# Substitutions in a minibinder against a putative pre-16S rRNA nuclease

The target was a putative pre-16S rRNA nuclease from Pseudomonadota.

Target sequence: MEEAEKASQPHAGTALAFDFGEKRIGVAIGNLELGLAHPLVTLSNKNKEECLKSIARLMDEWKPVLLVVGLPVHADGTEHELTRRSRRFAHRLQARFGIRTVLEDERYTSISASSALDEASVRGRRQKQVLDQIAAQLILQSYFDQRNATT

Starting binder: DEETERLRREVEALMKKIEAELKKYKVKVANNPKKKKRVKKIKKLLKEQKKEFEEVEKKKLSDEIDKRKFRRLIIFLNLILRAQDKIYKKAQ

Backbone model:
Amino acid sequence: MEEAEKASQPHAGTALAFDFGEKRIGVAIGNLELGLAHPLVTLSNKNKEECLKSIARLMDEWKPVLLVVGLPVHADGTEHELTRRSRRFAHRLQARFGIRTVLEDERYTSISASSALDEASVRGRRQKQVLDQIAAQLILQSYFDQRNATT
Amino acid sequence: DEETERLRREVEALMKKIEAELKKYKVKVANNPKKKKRVKKIKKLLKEQKKEFEEVEKKKLSDEIDKRKFRRLIIFLNLILRAQDKIYKKAQ
């Protein structure tokens, strides 16, 4: 995984980002030239086979050149079980689909996420699905913002 | 199908809005090389989306396929609009 992150990254095309969760996976889409992310969909992760089928359909529809997976860690940088599962998820995406996959530290997105979510008037189950998509959007936007800061 | 037509109209409305913004702010970016370069990128991307839209309308494959293509267009056109807003952000 780290070695794939060291490879030259694309500068044009579509990127997908994933906010991995055990029950749901939030997905966002972005344009690498514009450096902007948009929420896309929330997938159920209750059935692993159906989840992979759904992801495969997204790959076929959007033909991304880059995948970004959020890496949830504790604020002090220590890892937990969801961190390990997210790394495994990213590895499976790259192995299954052969698309360059990178990990994005979610600590920076957490600061921005609370402000964005406070403005939403969505409740209940739909609120959770919207939150997952926005989290994925913030993950992808964080990737774009860091990339633009180095150029 | 009513949904297909609704999506088609939304694509047209978004393209029209992007073109109006390009025209509205043409003079304001003329003397700013960085913004001018970014507007050129927006024009390129809009042209690509317009070409895809024209192909969808020409082929008229199926409601399911056309709806999927229109939804894709709507997402990318909204990204272009957000990029325009960032370029035209007014100094206060």
């Amino acid at each position: 995984m780290e070695e794939a992150e060291k490879a030259s990254q694309p500068h044009a095309g579509t990127a997908l980002a994933f906010d991995f969760g055990e029950k749901r996976i939030g997905v966002a889409i972005g344009n690498l030239e514009l450096g902007l992310a948009h929420p896309l969909v929330t997938l159920s992760n209750k059935n692993k086979e159906e989840c992979l089928k759904s992801i495969a359909r997204l790959m076929d529809e959007w033909k991304p050149v880059l995948l970004v997976v959020g890496l949830p860690v504790h604020a002090d940088g220590t890892e937990h079980e969801l961190t390990r599962r997210s790394r495994r998820f990213a590895h499976r995406l790259q192995a299954r689909f052969g698309i360059r996959t990178v990990l994005e530290d979610e600590r920076y997105t957490s600061i921005s996420a609370s402000s964005a979510l406070d403005e939403a008037s969505v409740r209940g189950r739909r609120q959770k699905q919207v939150l997952d998509q926005i989290a994925a959007q913030l993950i992808l936007q964080s990737y774009f913002d860091q990339r633009n800061a180095t150029t | 199908d009513e949904e297909t037509e609704r999506l088609r109209r939304e694509v047209e409305a978004l393209m029209k809005k992007i073109e109006a913004e390009l025209k509205k702010y043409k003079v304001k970016v003329a003397n700013n090389p960085k913004k001018k370069k970014r507007v050129k990128k927006i024009k390129k991307l809009l042209k690509e989306q317009k070409k895809e839209f024209e192909e969808v309308e020409k082929k008229k494959l199926s409601d399911e396929i056309d709806k999927r293509k229109f939804r894709r267009l709507i997402i990318f056109l909204n990204l272009i609009l957000r990029a325009q807003d960032k370029i035209y952000k007014k100094a206060q």

All structures, and every verdict on whether binding rose, fell or held steady, came from computation rather than measurement.

## 1. L79W

Per the predictions, L79W appeared to compromise binding relative to the starting design, which served as the reference. Leu79, on binder helix 3, had rested against target Leu36 and His38. The variant could not be placed reliably on the target, so its contacts were unknown, but an indole may have been too bulky for that space.

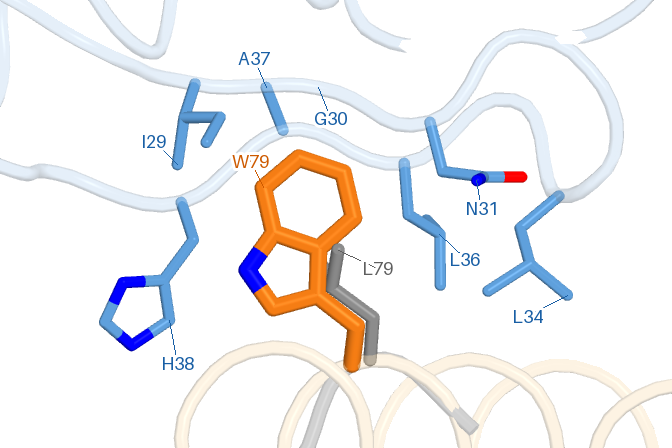
L79W, with the old side chain gray, the new one orange and target residues, including Leu36, Ala37 and His38, blue. Here and below, any dashes link polar atoms that lie close in one sampled model; some don't hold up in repeat predictions, and the text doesn't count them.

## 2. K86V

K86V came out weaker than the reference in predicted binding. Lys86, farther along helix 3, had lain against target Leu36, and the valine variant gave no dependable binding geometry. Lysine's methylene groups can cover a hydrophobic neighbor, and valine perhaps lacked the reach.

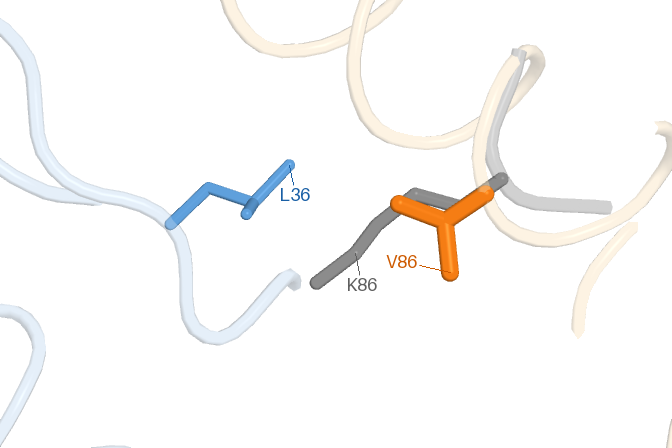
K86V beside target Leu36.

## 3. I75E

For modelled binding, I75E was harmful. Ile75, on helix 3, had leaned on target Trp62, whereas the variant's placement was uncertain. A likely reason was that a carboxylate, which is costly to remove from water, made a poor replacement for a hydrocarbon next to an aromatic ring.

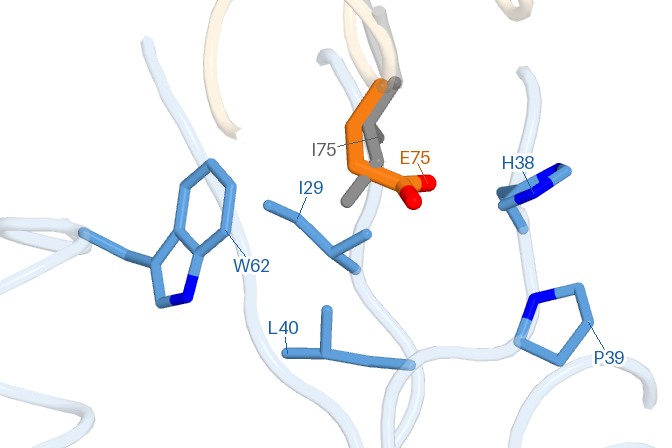
I75E among target residues including Ile29, His38 and Trp62.

## 4. F76V

In the calculations, F76V appeared to be neutral, and it was not adopted. Phe76, on helix 3, had covered target Ile29 and Trp62, while valine only grazed Trp62. The contacts did not explain why so much lost packing made so little difference.

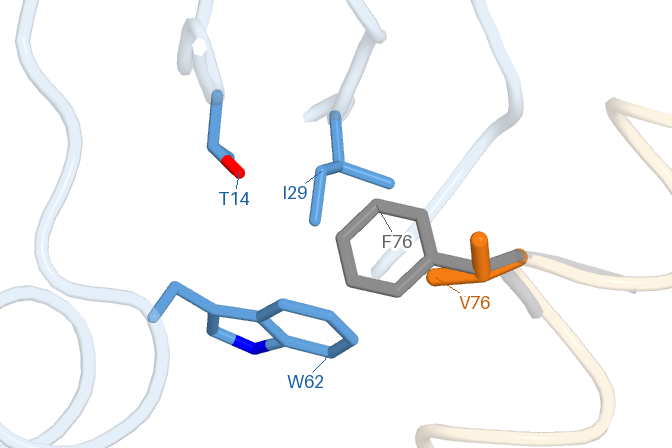
F76V with target Thr14, Ile29 and Trp62.

## 5. I75A

Against the reference, I75A was predicted to bind more weakly. No trustworthy complex emerged to show what replaced the contact between binder Ile75 and target Trp62. Alanine adds no charge and suits a helix, so the loss suggested that isoleucine's nonpolar bulk mattered in itself.

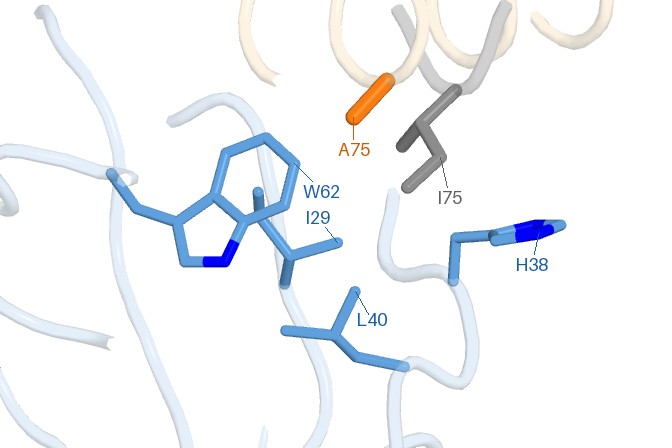
I75A with target Ile29, His38, Leu40 and Trp62.

## 6. K86L

K86L was detrimental to computed binding. Leucine might have seemed a natural partner for target Leu36, which Lys86 had touched, but the variant found no convincing position on the target. With valine and leucine both falling short, lysine's length, flexibility or charge probably counted for more than extra hydrophobicity.

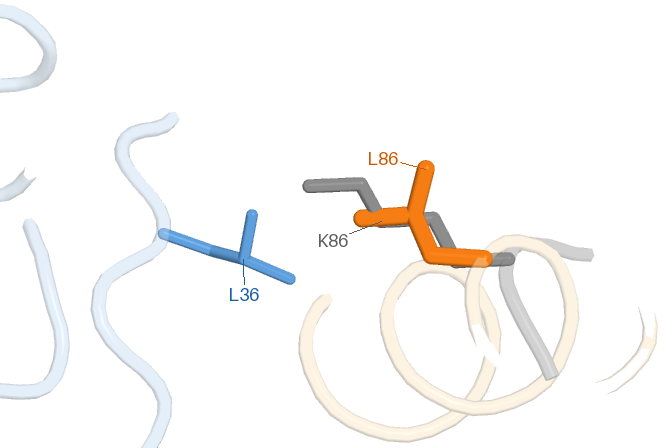
K86L next to target Leu36.

## 7. R68K

By prediction, R68K seemed to leave binding about where it was, and the reference kept its arginine. Arg68, on helix 3, had sat against target Glu61. Preserving a long, positive side chain may have been enough, although the variant's placement was too uncertain to confirm that the contact survived.

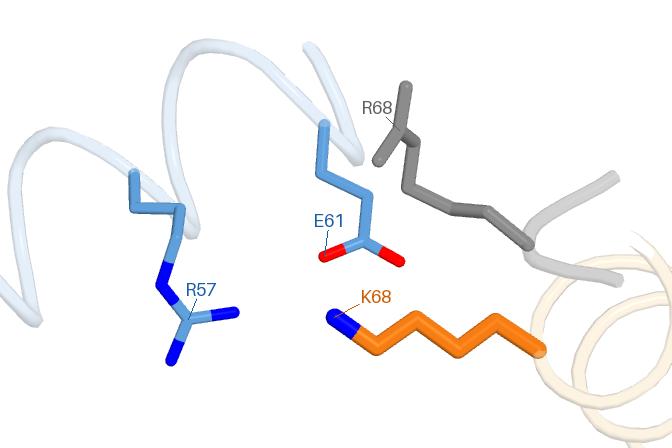
R68K with target Arg57 and Glu61.

## 8. R82F

Compared with the reference, R82F gave weaker modelled binding. Arg82, on helix 3, had donated a hydrogen bond to the backbone of target Ala37. The variant yielded no reliable complex, but a phenyl ring cannot make that bond, which plausibly accounted for the decline.

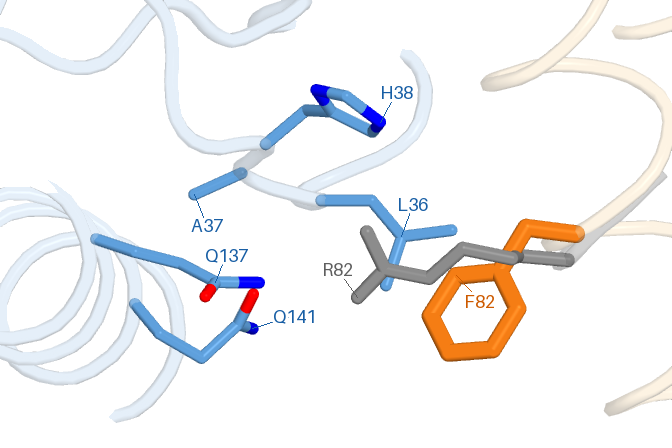
R82F near target Leu36, Ala37, His38, Gln137 and Gln141.

## 9. I75L

For predicted binding, I75L was harmful too. Binder Ile75 had met target Trp62, and with leucine the docking became doubtful. The two side chains share their size and hydrophobicity but branch at different carbons, so this position seemed sensitive to shape as well.

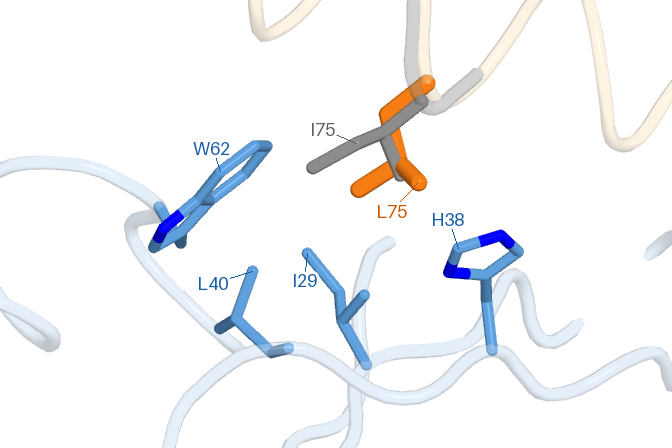
I75L alongside target Ile29, His38, Leu40 and Trp62.

## 10. L46F

According to the modelling, L46F appeared to boost binding greatly, and the variant became the reference. Neither leucine nor phenylalanine at this helix 2 position kept up a contact with the target. Elsewhere, binder Ile75 gained packing against target His38, while target Glu33 lost its contact with binder Lys41 and its salt bridge with binder Lys44.

Those changes did not readily explain so large a gain. The ring may have altered how the binder's helices fitted together, and with that how helix 3 was presented.

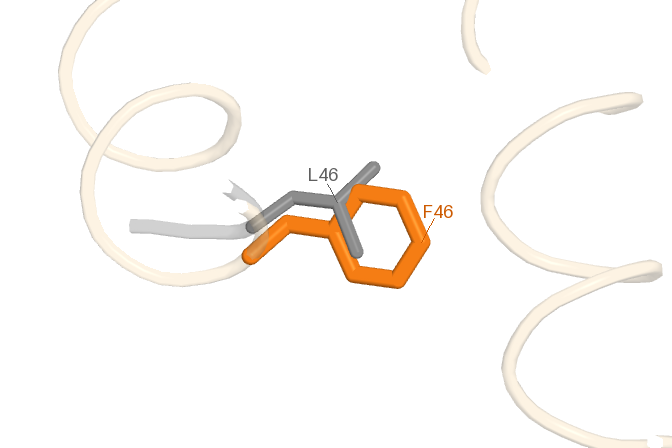
L46F, with no target residue close enough to be drawn.

## 11. V39L

V39L and the reference, now carrying L46F, were roughly equivalent in predicted binding, so Val39 stayed. Neither residue at this helix 2 position engaged the target consistently, which fitted the lack of effect from a modest aliphatic exchange.

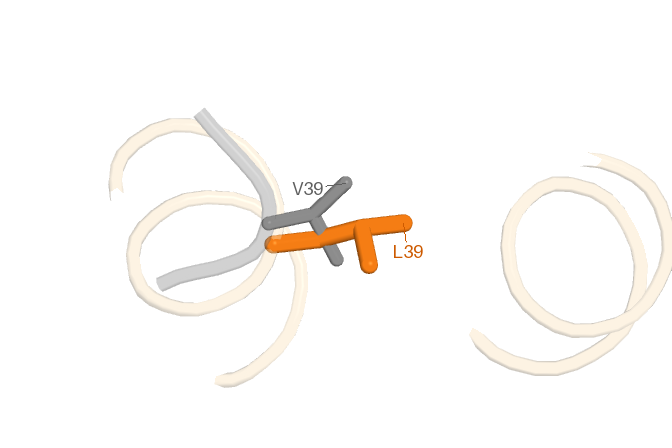
V39L, with no target residue near enough to appear.

## 12. I80W

For computed binding, I80W was severely harmful. Ile80, on helix 3, had only brushed target Leu34, and the tryptophan variant had no well-defined binding mode. A light contact did not necessarily mean spare room: the indole may have crowded the target or the binder's own helices.

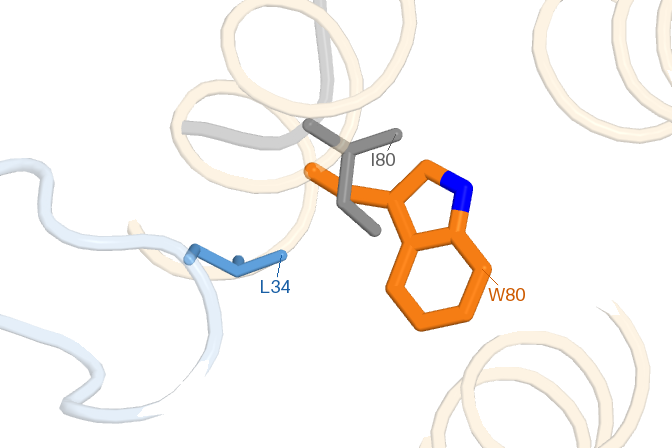
I80W beside target Leu34.

## 13. I75L

Tried again with L46F in place, I75L appeared to compromise predicted binding badly. In this reference, binder Ile75 nestled against both His38 and Trp62 of the target, and leucine once more left the complex unresolved. The repeat supported the inference that isoleucine's particular shape suited this patch.

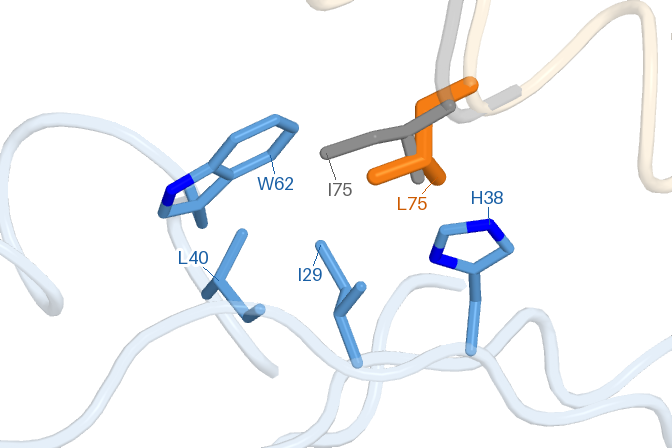
I75L in the L46F background, with target Ile29, His38, Leu40 and Trp62.

## 14. R38Y

R38Y was stronger than the reference in modelled binding and was carried forward with L46F. Binder Arg38, on helix 2, had made no lasting contact with the target. Tyrosine both lay against Leu34, in a target loop, and hydrogen-bonded to its backbone. Binder Lys41 also regained its contact with target Glu33.

Tyrosine probably suited this loop because it offered a ring for the leucine side chain and a hydroxyl for the main chain.

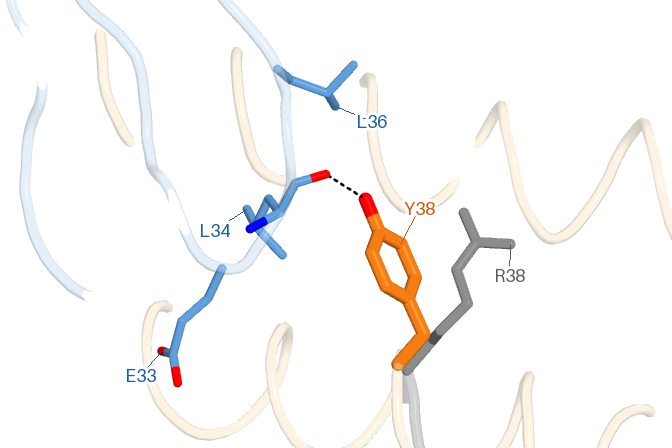
Binder substitution R38Y with target Glu33, Leu34 and Leu36.

## 15. R82Y

R82Y did great harm to predicted binding. The hydrogen bond from binder Arg82 to the backbone of target Ala37 gave way to tyrosine packing against target Leu36, and binder Ile75 picked up a contact with target Ile29.

The added nonpolar contact apparently did not make up for the lost bond. Together with R82F, this pointed to a need for arginine's reach and hydrogen-bonding geometry, or its charge, which neither aromatic residue supplied.

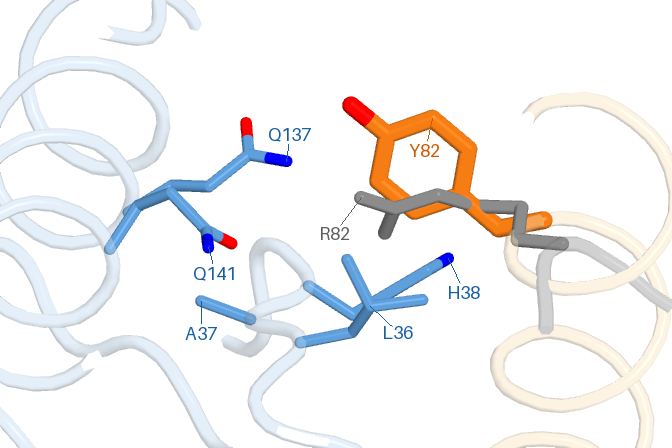
R82Y with target Leu36, Ala37, His38, Gln137 and Gln141.

## 16. Y38E

Per the calculations, Y38E appeared to weaken binding, so the binder kept Tyr38. Glutamate lost both the packing and the backbone hydrogen bond with target Leu34 and formed nothing persistent in their place. Since arginine and glutamate both trailed tyrosine, the earlier gain probably came from tyrosine's own contacts more than from removing a positive charge.

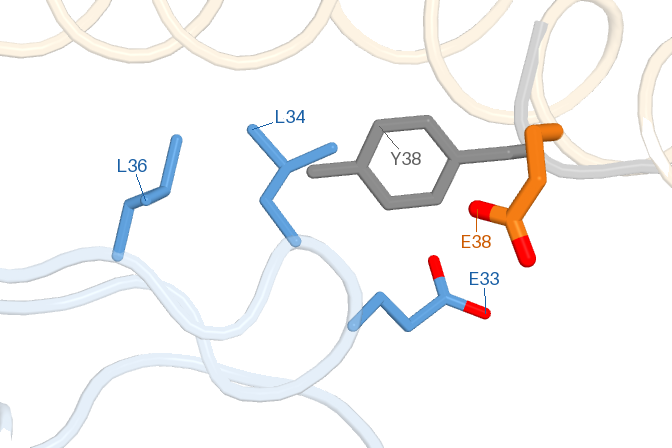
Binder substitution Y38E near target Glu33, Leu34 and Leu36.

## 17. L79I

Set against the reference, L79I was predicted to bind more strongly, and it was kept. Binder Leu79 had touched target Leu36, Ala37 and His38, whereas isoleucine retained only His38. Binder Leu45 also lost its contact with target Leu34.

The contacts alone did not explain the improvement. Given the loss with tryptophan, a compact side chain of suitable shape may have mattered more here than broad coverage.

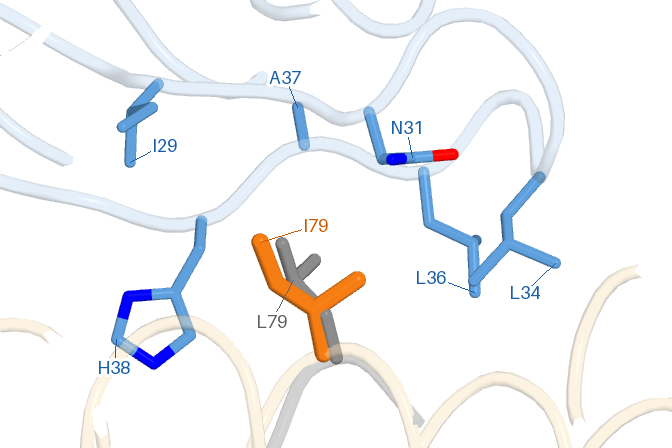
L79I among target residues including Leu36, Ala37 and His38.

## The final design and what the target wanted

The best design combined L46F, R38Y and L79I. It was predicted to bind far better than the starting design, and its interface was modelled with confidence.

Final binder: DEETERLRREVEALMKKIEAELKKYKVKVANNPKKKKYVKKIKKLFKEQKKEFEEVEKKKLSDEIDKRKFRRLIIFLNIILRAQDKIYKKAQ

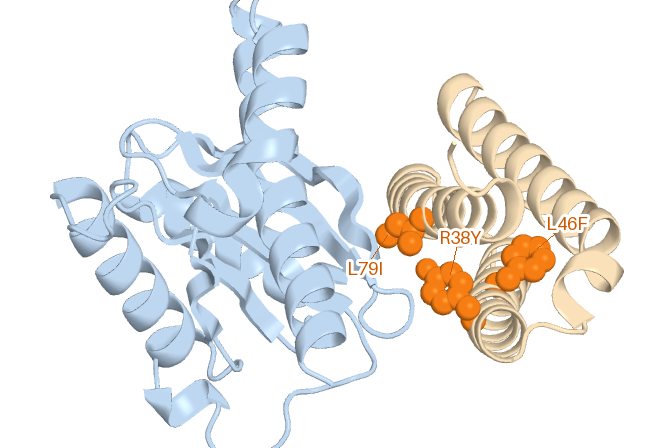
The whole final complex, with the target pale blue, the binder pale orange and the side chains that differ from the start as orange spheres.

The predictions favored a binder that laid a nonpolar face of helix 3 across the target's strand residues Ile29 and His38 and its helical Trp62. Binder Ile75, against His38 and Trp62, did better than glutamate, alanine or leucine. At binder position 79, also against His38, isoleucine was preferred to leucine. Binder Phe76 covered Ile29 and Trp62, though valine was tolerated there in the starting design.

Around that patch, the predictions favored long, positive side chains, above all binder Arg82 with its hydrogen bond to the backbone of target Ala37. Binder Arg72 lay against target Trp62 but was never varied, and binder Arg68, beside target Glu61, could be exchanged for lysine with little apparent effect. Binder Lys86 outperformed valine and leucine, although it was not among the final contacts.

At the target's loop, the preferred partner for Leu34 was binder Tyr38, which combined packing with a backbone hydrogen bond. In the final complex, binder Ala83 also touched Leu34, and target Glu33 met binder Lys41 and again formed a salt bridge with binder Lys44. Phenylalanine was strongly favored over leucine at binder position 46, showing that positions without steady target contact were worth exploring.

The changes to avoid, by these predictions, were tryptophan at binder position 79 or 80, phenylalanine or tyrosine at 82, valine or leucine at 86, a charged residue in place of Tyr38, and even a conservative replacement of Ile75.